# Designing a nanobody against ribosomal protein bS6

The target is bS6, a protein of the small ribosomal subunit, here from Bacillota.

Target sequence: MALKANYETVMVFSMKQGEDGIQALIEKFKALIEKHATLQSVDEWGKRKLAYLINKESEGYYVLMNFESEAEFPAELDRIYKITDGVIRSLIIRKPEGSEIPVQKEEEPKADQAAEAPAEAPAEEAAEAPAE

The binder is a 119-residue nanobody, numbered sequentially rather than by an antibody convention.

Starting sequence: EVQLVESGGGVVQPGGSLRLSCAASGSVTGNYDWAWYRQAPGKQRELVALIFADGLPLSADSVKGRFTISRVNAKDTVYLQMNSLRPEDTALYYCYMLQYDGDSYPQYWGQGTLVTVSS

Predicted complex (target, then binder):
Amino acid sequence: MALKANYETVMVFSMKQGEDGIQALIEKFKALIEKHATLQSVDEWGKRKLAYLINKESEGYYVLMNFESEAEFPAELDRIYKITDGVIRSLIIRKPEGSEIPVQKEEEPKADQAAEAPAEAPAEEAAEAPAE
Amino acid sequence: EVQLVESGGGVVQPGGSLRLSCAASGSVTGNYDWAWYRQAPGKQRELVALIFADGLPLSADSVKGRFTISRVNAKDTVYLQMNSLRPEDTALYYCYMLQYDGDSYPQYWGQGTLVTVSS
């Protein structure tokens, strides 16, 4: 079976794109993720001041999306970020097992399996599927 | 092979402060981004703050104005200064690093440091 994992991606868009351009970028990446993965959330953190100028801009537009996918998709997403005008910064974070799925709210992300691999964190990435 | 070690967690009263640190050891090369995540009991792990390789920071709205992320590249260390702590900040805090090394982008997670805010 193909190995799936949970990801959170952070996008910072240039304000030079304008309101319509930023919305188009959001829809572009939302659609891309919906087509190749399972989109879990879209959070627009909105316009934020940058700590320093990037390409003479003092603000950027921040969007976060969560999705579940096989490992091949995040590489393609990263490639597309890098060739898309208006994406100033991007980051795709792979979350370890148990960080996204509230497994019956029972013993989720804590105790025993976590204790070894898991207190864990990815220590286990020995990482066959999902034993990575 | 990089290992991340968090420290600085503990028990504090509401309104108090803590400073978390996370140091990378091993073969740290290239540029890398840092983030702090937290996971409270019964909740999903959530992004608290990140800082890009060039120093650009971002904080979640829930901690904006209270938490500050910073990095010291000479020490391969990221910090999270947590001020005005509230009981809802109680969580296991995890350090994360994404390394940009050639065509490989390895990612690392720490084991977590516990922060408890209670009277």

The site lies mainly on the target's β-strands, where Val10, Val12, Trp45, Tyr62, Leu91 and Ile93 offer nonpolar surface among the charges of Glu8, Arg48 and Arg89. Loops around Tyr52 and Pro96 extend it. The nanobody covers this face with both CDR and framework residues. All structures and binding effects here are computed, and none has been tested by experiment.

## 1. L58T

L58T, in CDR2, is predicted to strengthen binding. Leucine rests against the target's Trp45 and Tyr62. Threonine keeps the Tyr62 contact and, as the pose shifts, trades Trp45 for a hydrogen bond to target Arg48. A small hydroxyl-bearing side chain seems suited to this border between aromatic rings and a charge. The mutation is kept.

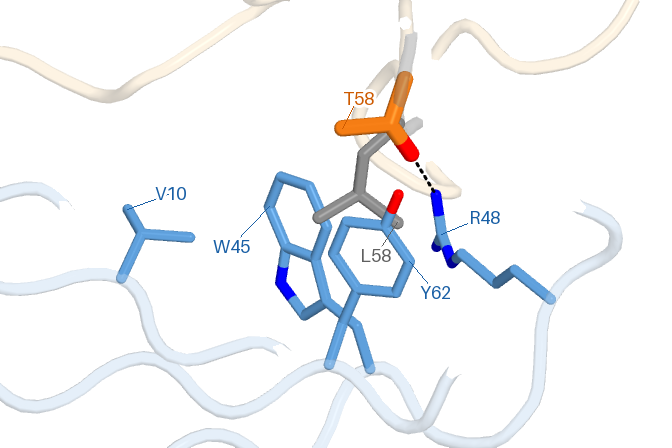
L58T with the old side chain in gray, the new in orange, and target Val10, Trp45, Arg48 and Tyr62 in blue. Throughout, dashed lines are the polar contacts of just the one model drawn; the text follows the consensus of the predictions, so the two can differ.

## 2. T58V

With T58V, predicted affinity falls. Valine has nearly threonine's shape, with a methyl replacing the hydroxyl. It touches target Trp45 and Tyr62 but cannot hydrogen-bond to Arg48, which suggests that the bond is worth more than the added packing. Threonine stays.

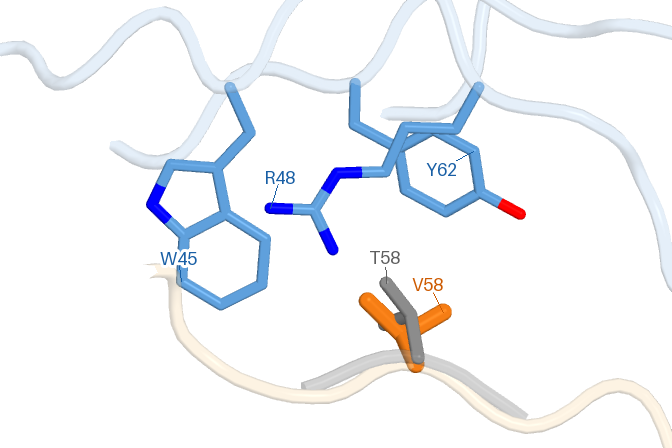
T58V beside target Trp45, Arg48 and Tyr62.

## 3. T58I

T58I comes out behind in the prediction. Isoleucine also lies against target Trp45 and Tyr62 without bonding to Arg48. The binder's Leu50 picks up a contact with target Leu91, apparently too little to compensate.

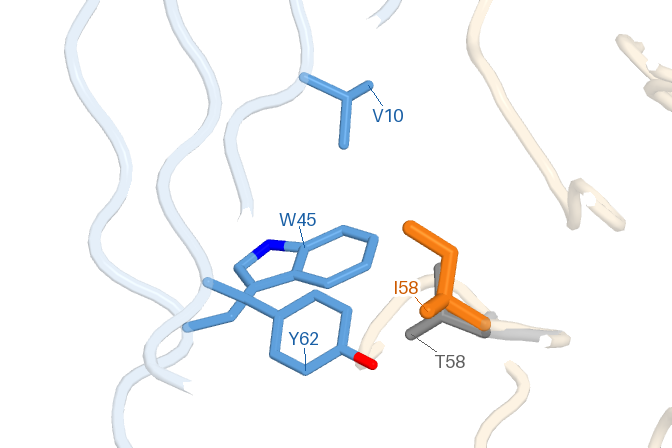
T58I with target Val10, Trp45 and Tyr62.

## 4. F52A and S59R

Predicted affinity is far lower with the CDR2 pair F52A and S59R. Beforehand, the binder's Phe52 sits against target Val12 and Arg89, and its Ser59 makes a backbone hydrogen bond to target Arg48. The variant cannot be placed reliably, so its contacts are unknown. Removing the ring or bringing a positive charge near Arg48 could each be costly.

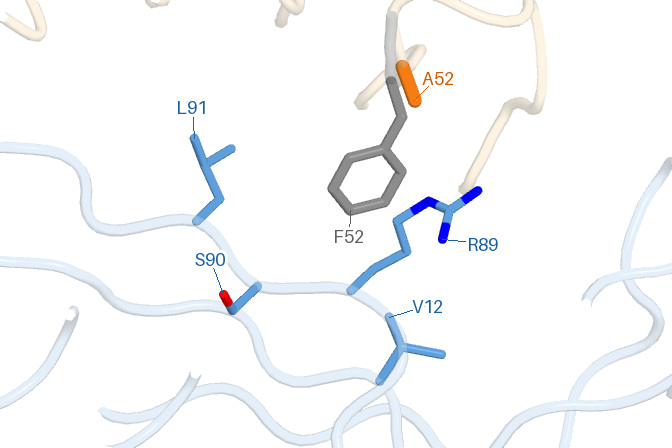
F52A laid onto the earlier design's pose, with target Val12, Arg89, Ser90 and Leu91.

## 5. T58I and Q107W

Combining T58I with Q107W, in CDR3, is predicted to weaken binding greatly. Isoleucine again forfeits the bond to target Arg48. The binder's Gln107 hydrogen-bonds to the backbone of target Arg94, whereas tryptophan only leans on Arg94 and Glu128. T58I alone costs less, so Q107W probably adds a penalty of its own.

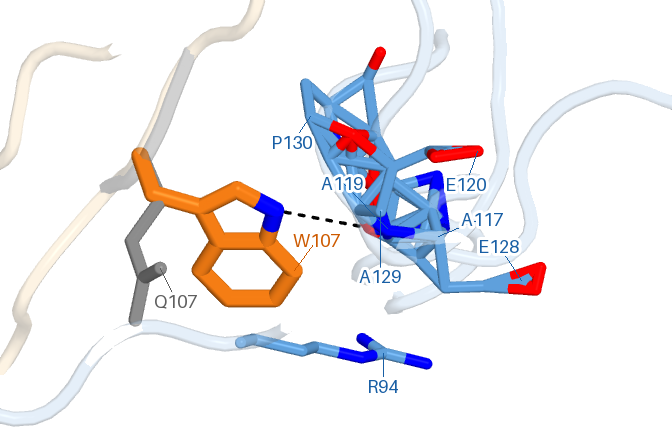
Q107W near target Arg94 and Glu128.

## 6. T58W

T58W comes out far behind in the prediction. Tryptophan touches target Trp45, Arg48 and Tyr62, but the hydrogen bond is gone. Its bulk seems to displace the nanobody: although contacts form elsewhere, binder Leu47 and Ala60 leave target Trp45, and binder Phe52 leaves target Val12.

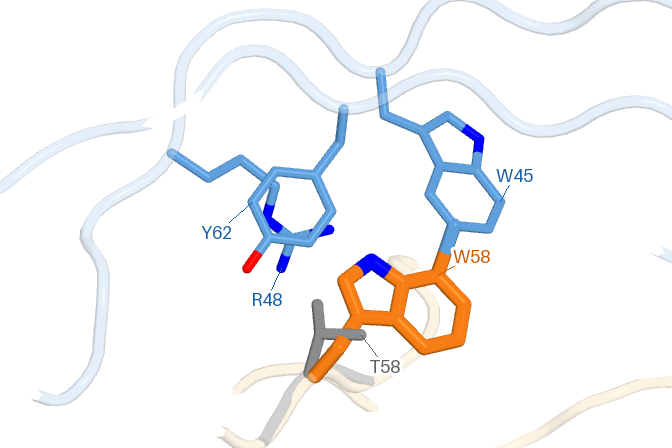
T58W among target Trp45, Arg48 and Tyr62.

## 7. Y100R and Y105K

Predicted affinity rises with Y100R and Y105K, both in CDR3. The old tyrosines only graze the target, Tyr100 at Ser90 and Leu91, and Tyr105 at Asp78 and Lys82. The new Arg100 hydrogen-bonds to the backbone of target Ser90, while Lys105 lies near target Lys82, a potentially repulsive pairing. The pose shifts, and binder Leu56 regains a contact with target Ile54 lost in step 1. The new bond is a plausible source of the gain, but neither mutation is tested alone. Both join the best design so far.

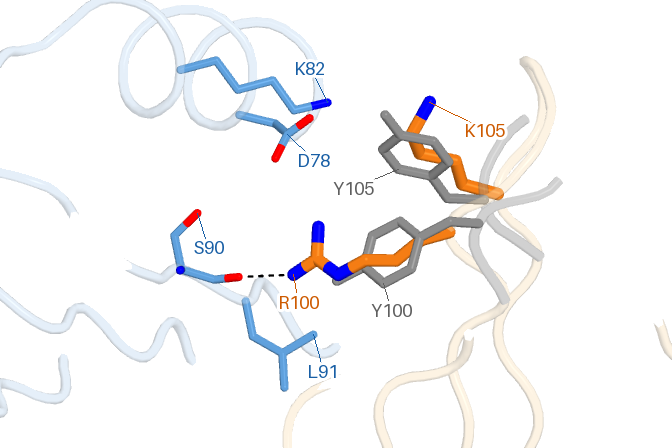
Y100R and Y105K with target Asp78, Lys82, Ser90 and Leu91.

## 8. L56Y and S59Y

The CDR2 mutations L56Y and S59Y are predicted to weaken binding. Binder Leu56 nestles against target Leu50, Tyr52 and Ile54, with a backbone hydrogen bond to Tyr52. Tyrosine lies along target Lys49, Leu50 and Ala51 instead. Binder Tyr59 retains the backbone bond to target Arg48, but Thr58 loses its own bond there. The larger rings may unseat CDR2, and neither is kept.

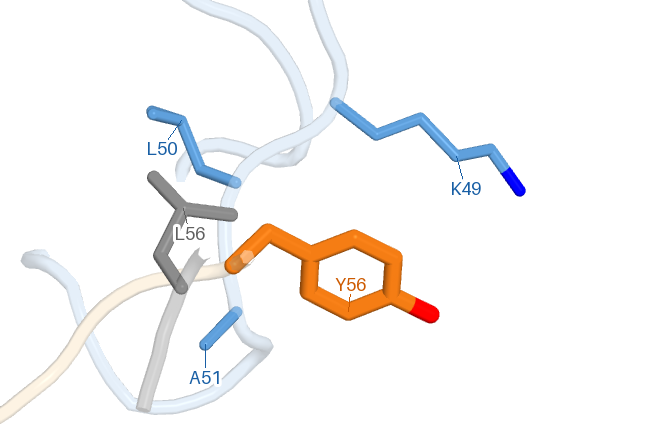
L56Y beside target Lys49, Leu50 and Ala51.

## 9. Y96K

With Y96K, at the base of CDR3, predicted affinity falls sharply. Both tyrosine and lysine contact target Ile93, though neighboring contacts rearrange, with binder Leu98 moving from target Leu91 to Ile93. A flexible, charged side chain is probably a poor substitute for a ring over this nonpolar patch.

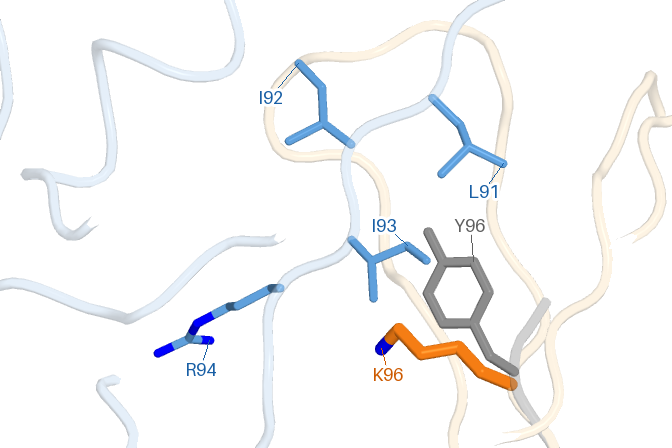
Y96K with target Leu91, Ile92, Ile93 and Arg94.

## 10. F52Q

Predicted affinity is much lower with F52Q. The phenylalanine ring covers target Val12, Arg89 and Ser90, and glutamine exchanges that packing for a hydrogen bond to the Ser90 backbone. Here, nonpolar coverage appears more valuable than a polar link.

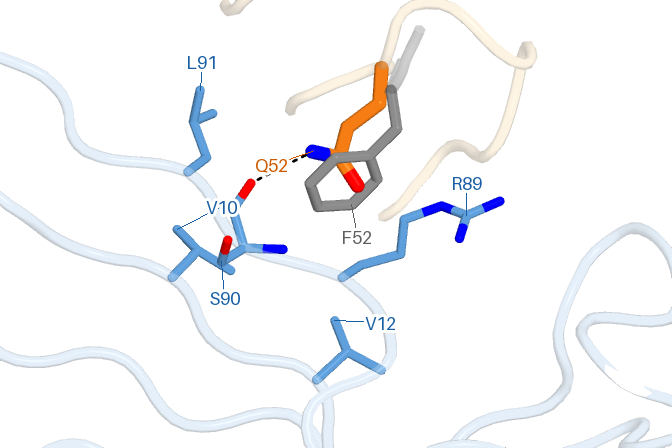
F52Q with target Val12, Arg89 and Ser90.

## 11. T58S and S59M

Together, T58S and S59M come out behind in the prediction. Binder Met59 preserves the backbone bond to target Arg48. Ser58 still touches target Tyr62 but, despite its hydroxyl, makes no bond to Arg48. Threonine's methyl may help orient that hydroxyl, or the methionine may be responsible by shifting the loop.

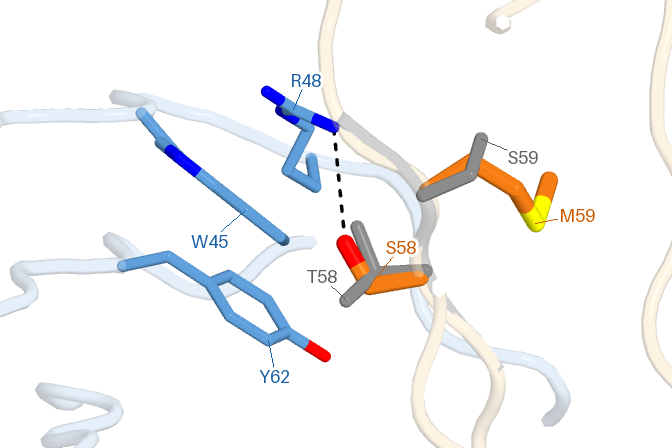
T58S and S59M near target Trp45, Arg48 and Tyr62.

## 12. G55V

G55V, in CDR2, leaves predicted affinity essentially unchanged. Glycine only brushes target Tyr52, while valine reaches target Leu50. Other gains and losses seem to cancel: binder Phe52 meets target Leu91, for example, but binder Leu56 leaves target Ile54. Glycine is retained.

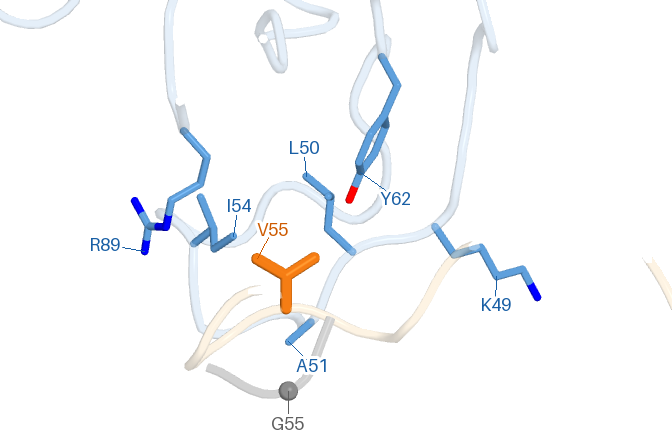
G55V with target Leu50, Ala51 and Ile54.

## 13. G30D and L56Q

G30D, in CDR1, and L56Q come out ahead in the prediction. Binder position 30 has no lasting target contact before or after. Gln56 keeps leucine's packing with target Leu50, Tyr52 and Ile54, adds Ala51, and hydrogen-bonds to the backbone of Ala51 and Tyr52. Its amide seems well matched to the loop's exposed peptide groups. In the shifted pose, binder Arg45 also gains a backbone bond to target Lys95. The contacts point toward L56Q, though an indirect effect of G30D remains possible. Both are carried forward.

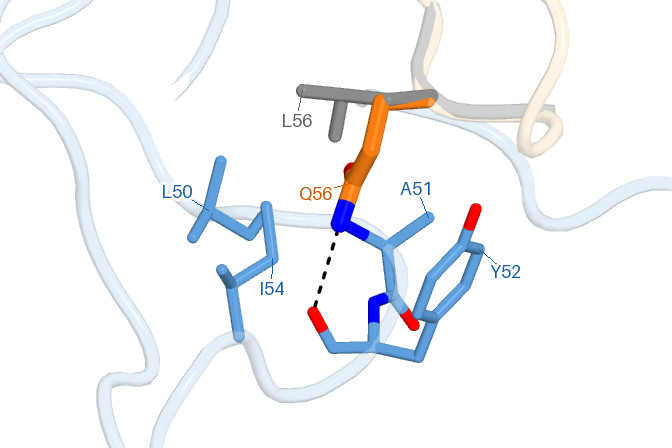
L56Q against target Leu50, Ala51, Tyr52 and Ile54.

## 14. Q107I

Q107I is predicted to weaken binding substantially. In the best design so far, binder Gln107 hydrogen-bonds to the backbone of target Ile92 and Arg94. Isoleucine merely touches Arg94, and the bonds from binder Gln39 and Arg45 to target Ser99 and Lys95 also disappear. As in step 5, this stretch of backbone seems to need a well-placed polar partner.

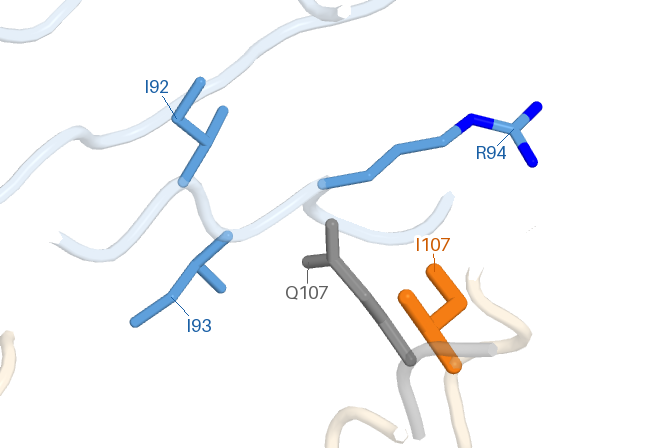
Q107I beside target Ile92, Ile93 and Arg94.

## 15. F52Y and G55N

With F52Y and G55N, predicted affinity falls steeply. The binder's new tyrosine keeps target Arg89 but loses Val12 and Ser90, and binder Asp33 leaves target Leu91. Asn55, like glycine, hardly reaches target Tyr52. The added hydroxyl may fit poorly near Val12, although asparagine could also alter the loop's shape.

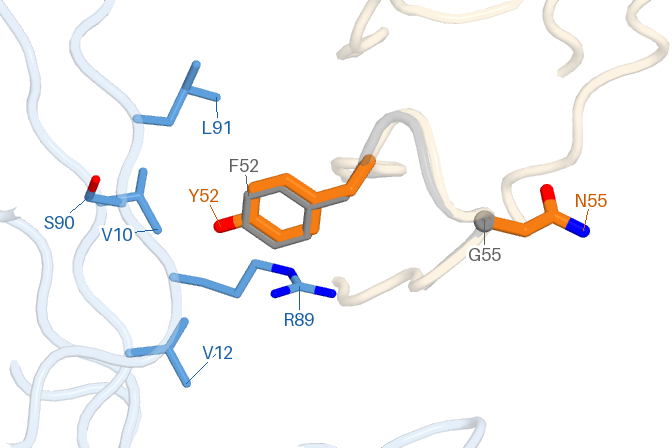
F52Y and G55N with target Val12, Arg89, Ser90 and Leu91.

## 16. Q56L and T58I

Q56L with T58I comes out far behind in the prediction. Leucine touches only target Leu50 and Tyr52, without glutamine's backbone bonds, and isoleucine keeps target Trp45 and Tyr62 but drops the bond to Arg48. The loss exceeds that of T58I alone, hinting that Gln56 matters too, although step 3 uses a different background.

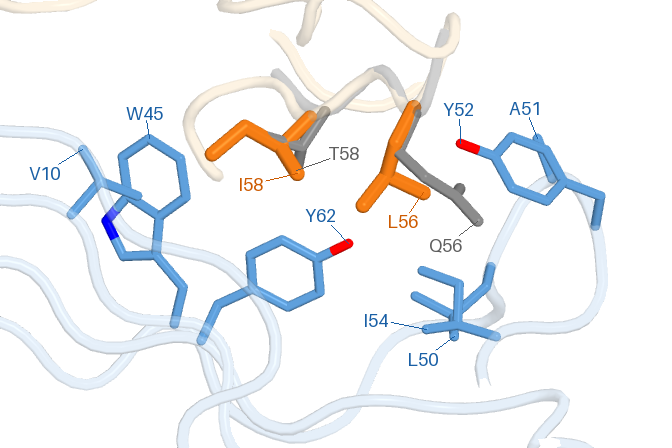
Q56L and T58I with target Trp45, Leu50, Ala51, Tyr52, Ile54 and Tyr62.

## The resulting design

The best design overall comes from step 13 and carries G30D, L56Q, L58T, Y100R and Y105K. Its predicted affinity is far higher than the starting nanobody's, and its interface is modeled with confidence.

Final sequence: EVQLVESGGGVVQPGGSLRLSCAASGSVTDNYDWAWYRQAPGKQRELVALIFADGQPTSADSVKGRFTISRVNAKDTVYLQMNSLRPEDTALYYCYMLQRDGDSKPQYWGQGTLVTVSS

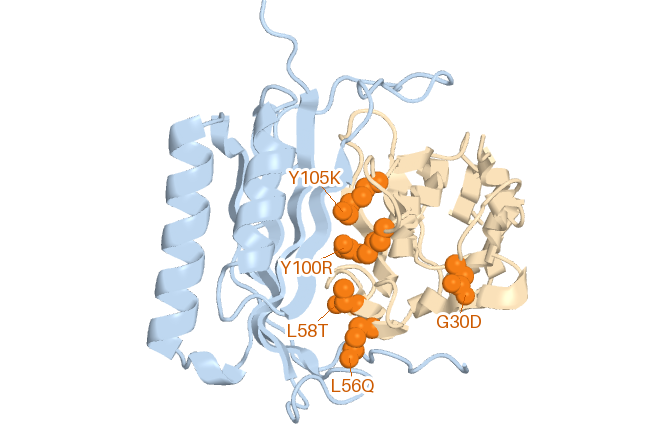
The final complex, with the target in pale blue, the binder in pale orange and the side chains that differ from the start as orange spheres.

## What the target wants from a binder

The predictions favor aromatic cover for the target's nonpolar patches: binder Phe52 over target Val12, and binder Tyr96 over target Ile93. Around these, they favor polar side chains that reach specific partners. Binder Thr58 bonds to target Arg48, and Gln107 to the backbone of target Ile92 and Arg94. Gln56 and Arg100, each introduced alongside another mutation, bond to the target's backbone at Ala51 and Tyr52, and at Ser90, respectively.

The modeled interface also rests on positions never varied here, including binder Leu47 and Trp109 against target Trp45 and Ile93, and salt bridges from binder Asp54 and Asp61 to target Arg89 and Arg48.

The predictions argue against nonpolar or bulky replacements at binder positions 58 and 107, a charge at 96, and a smaller or more polar residue at 52. Larger side chains at 59 also fare poorly, though only in combinations. On this target, extra packing does not appear to repay the loss of a well-placed hydrogen bond.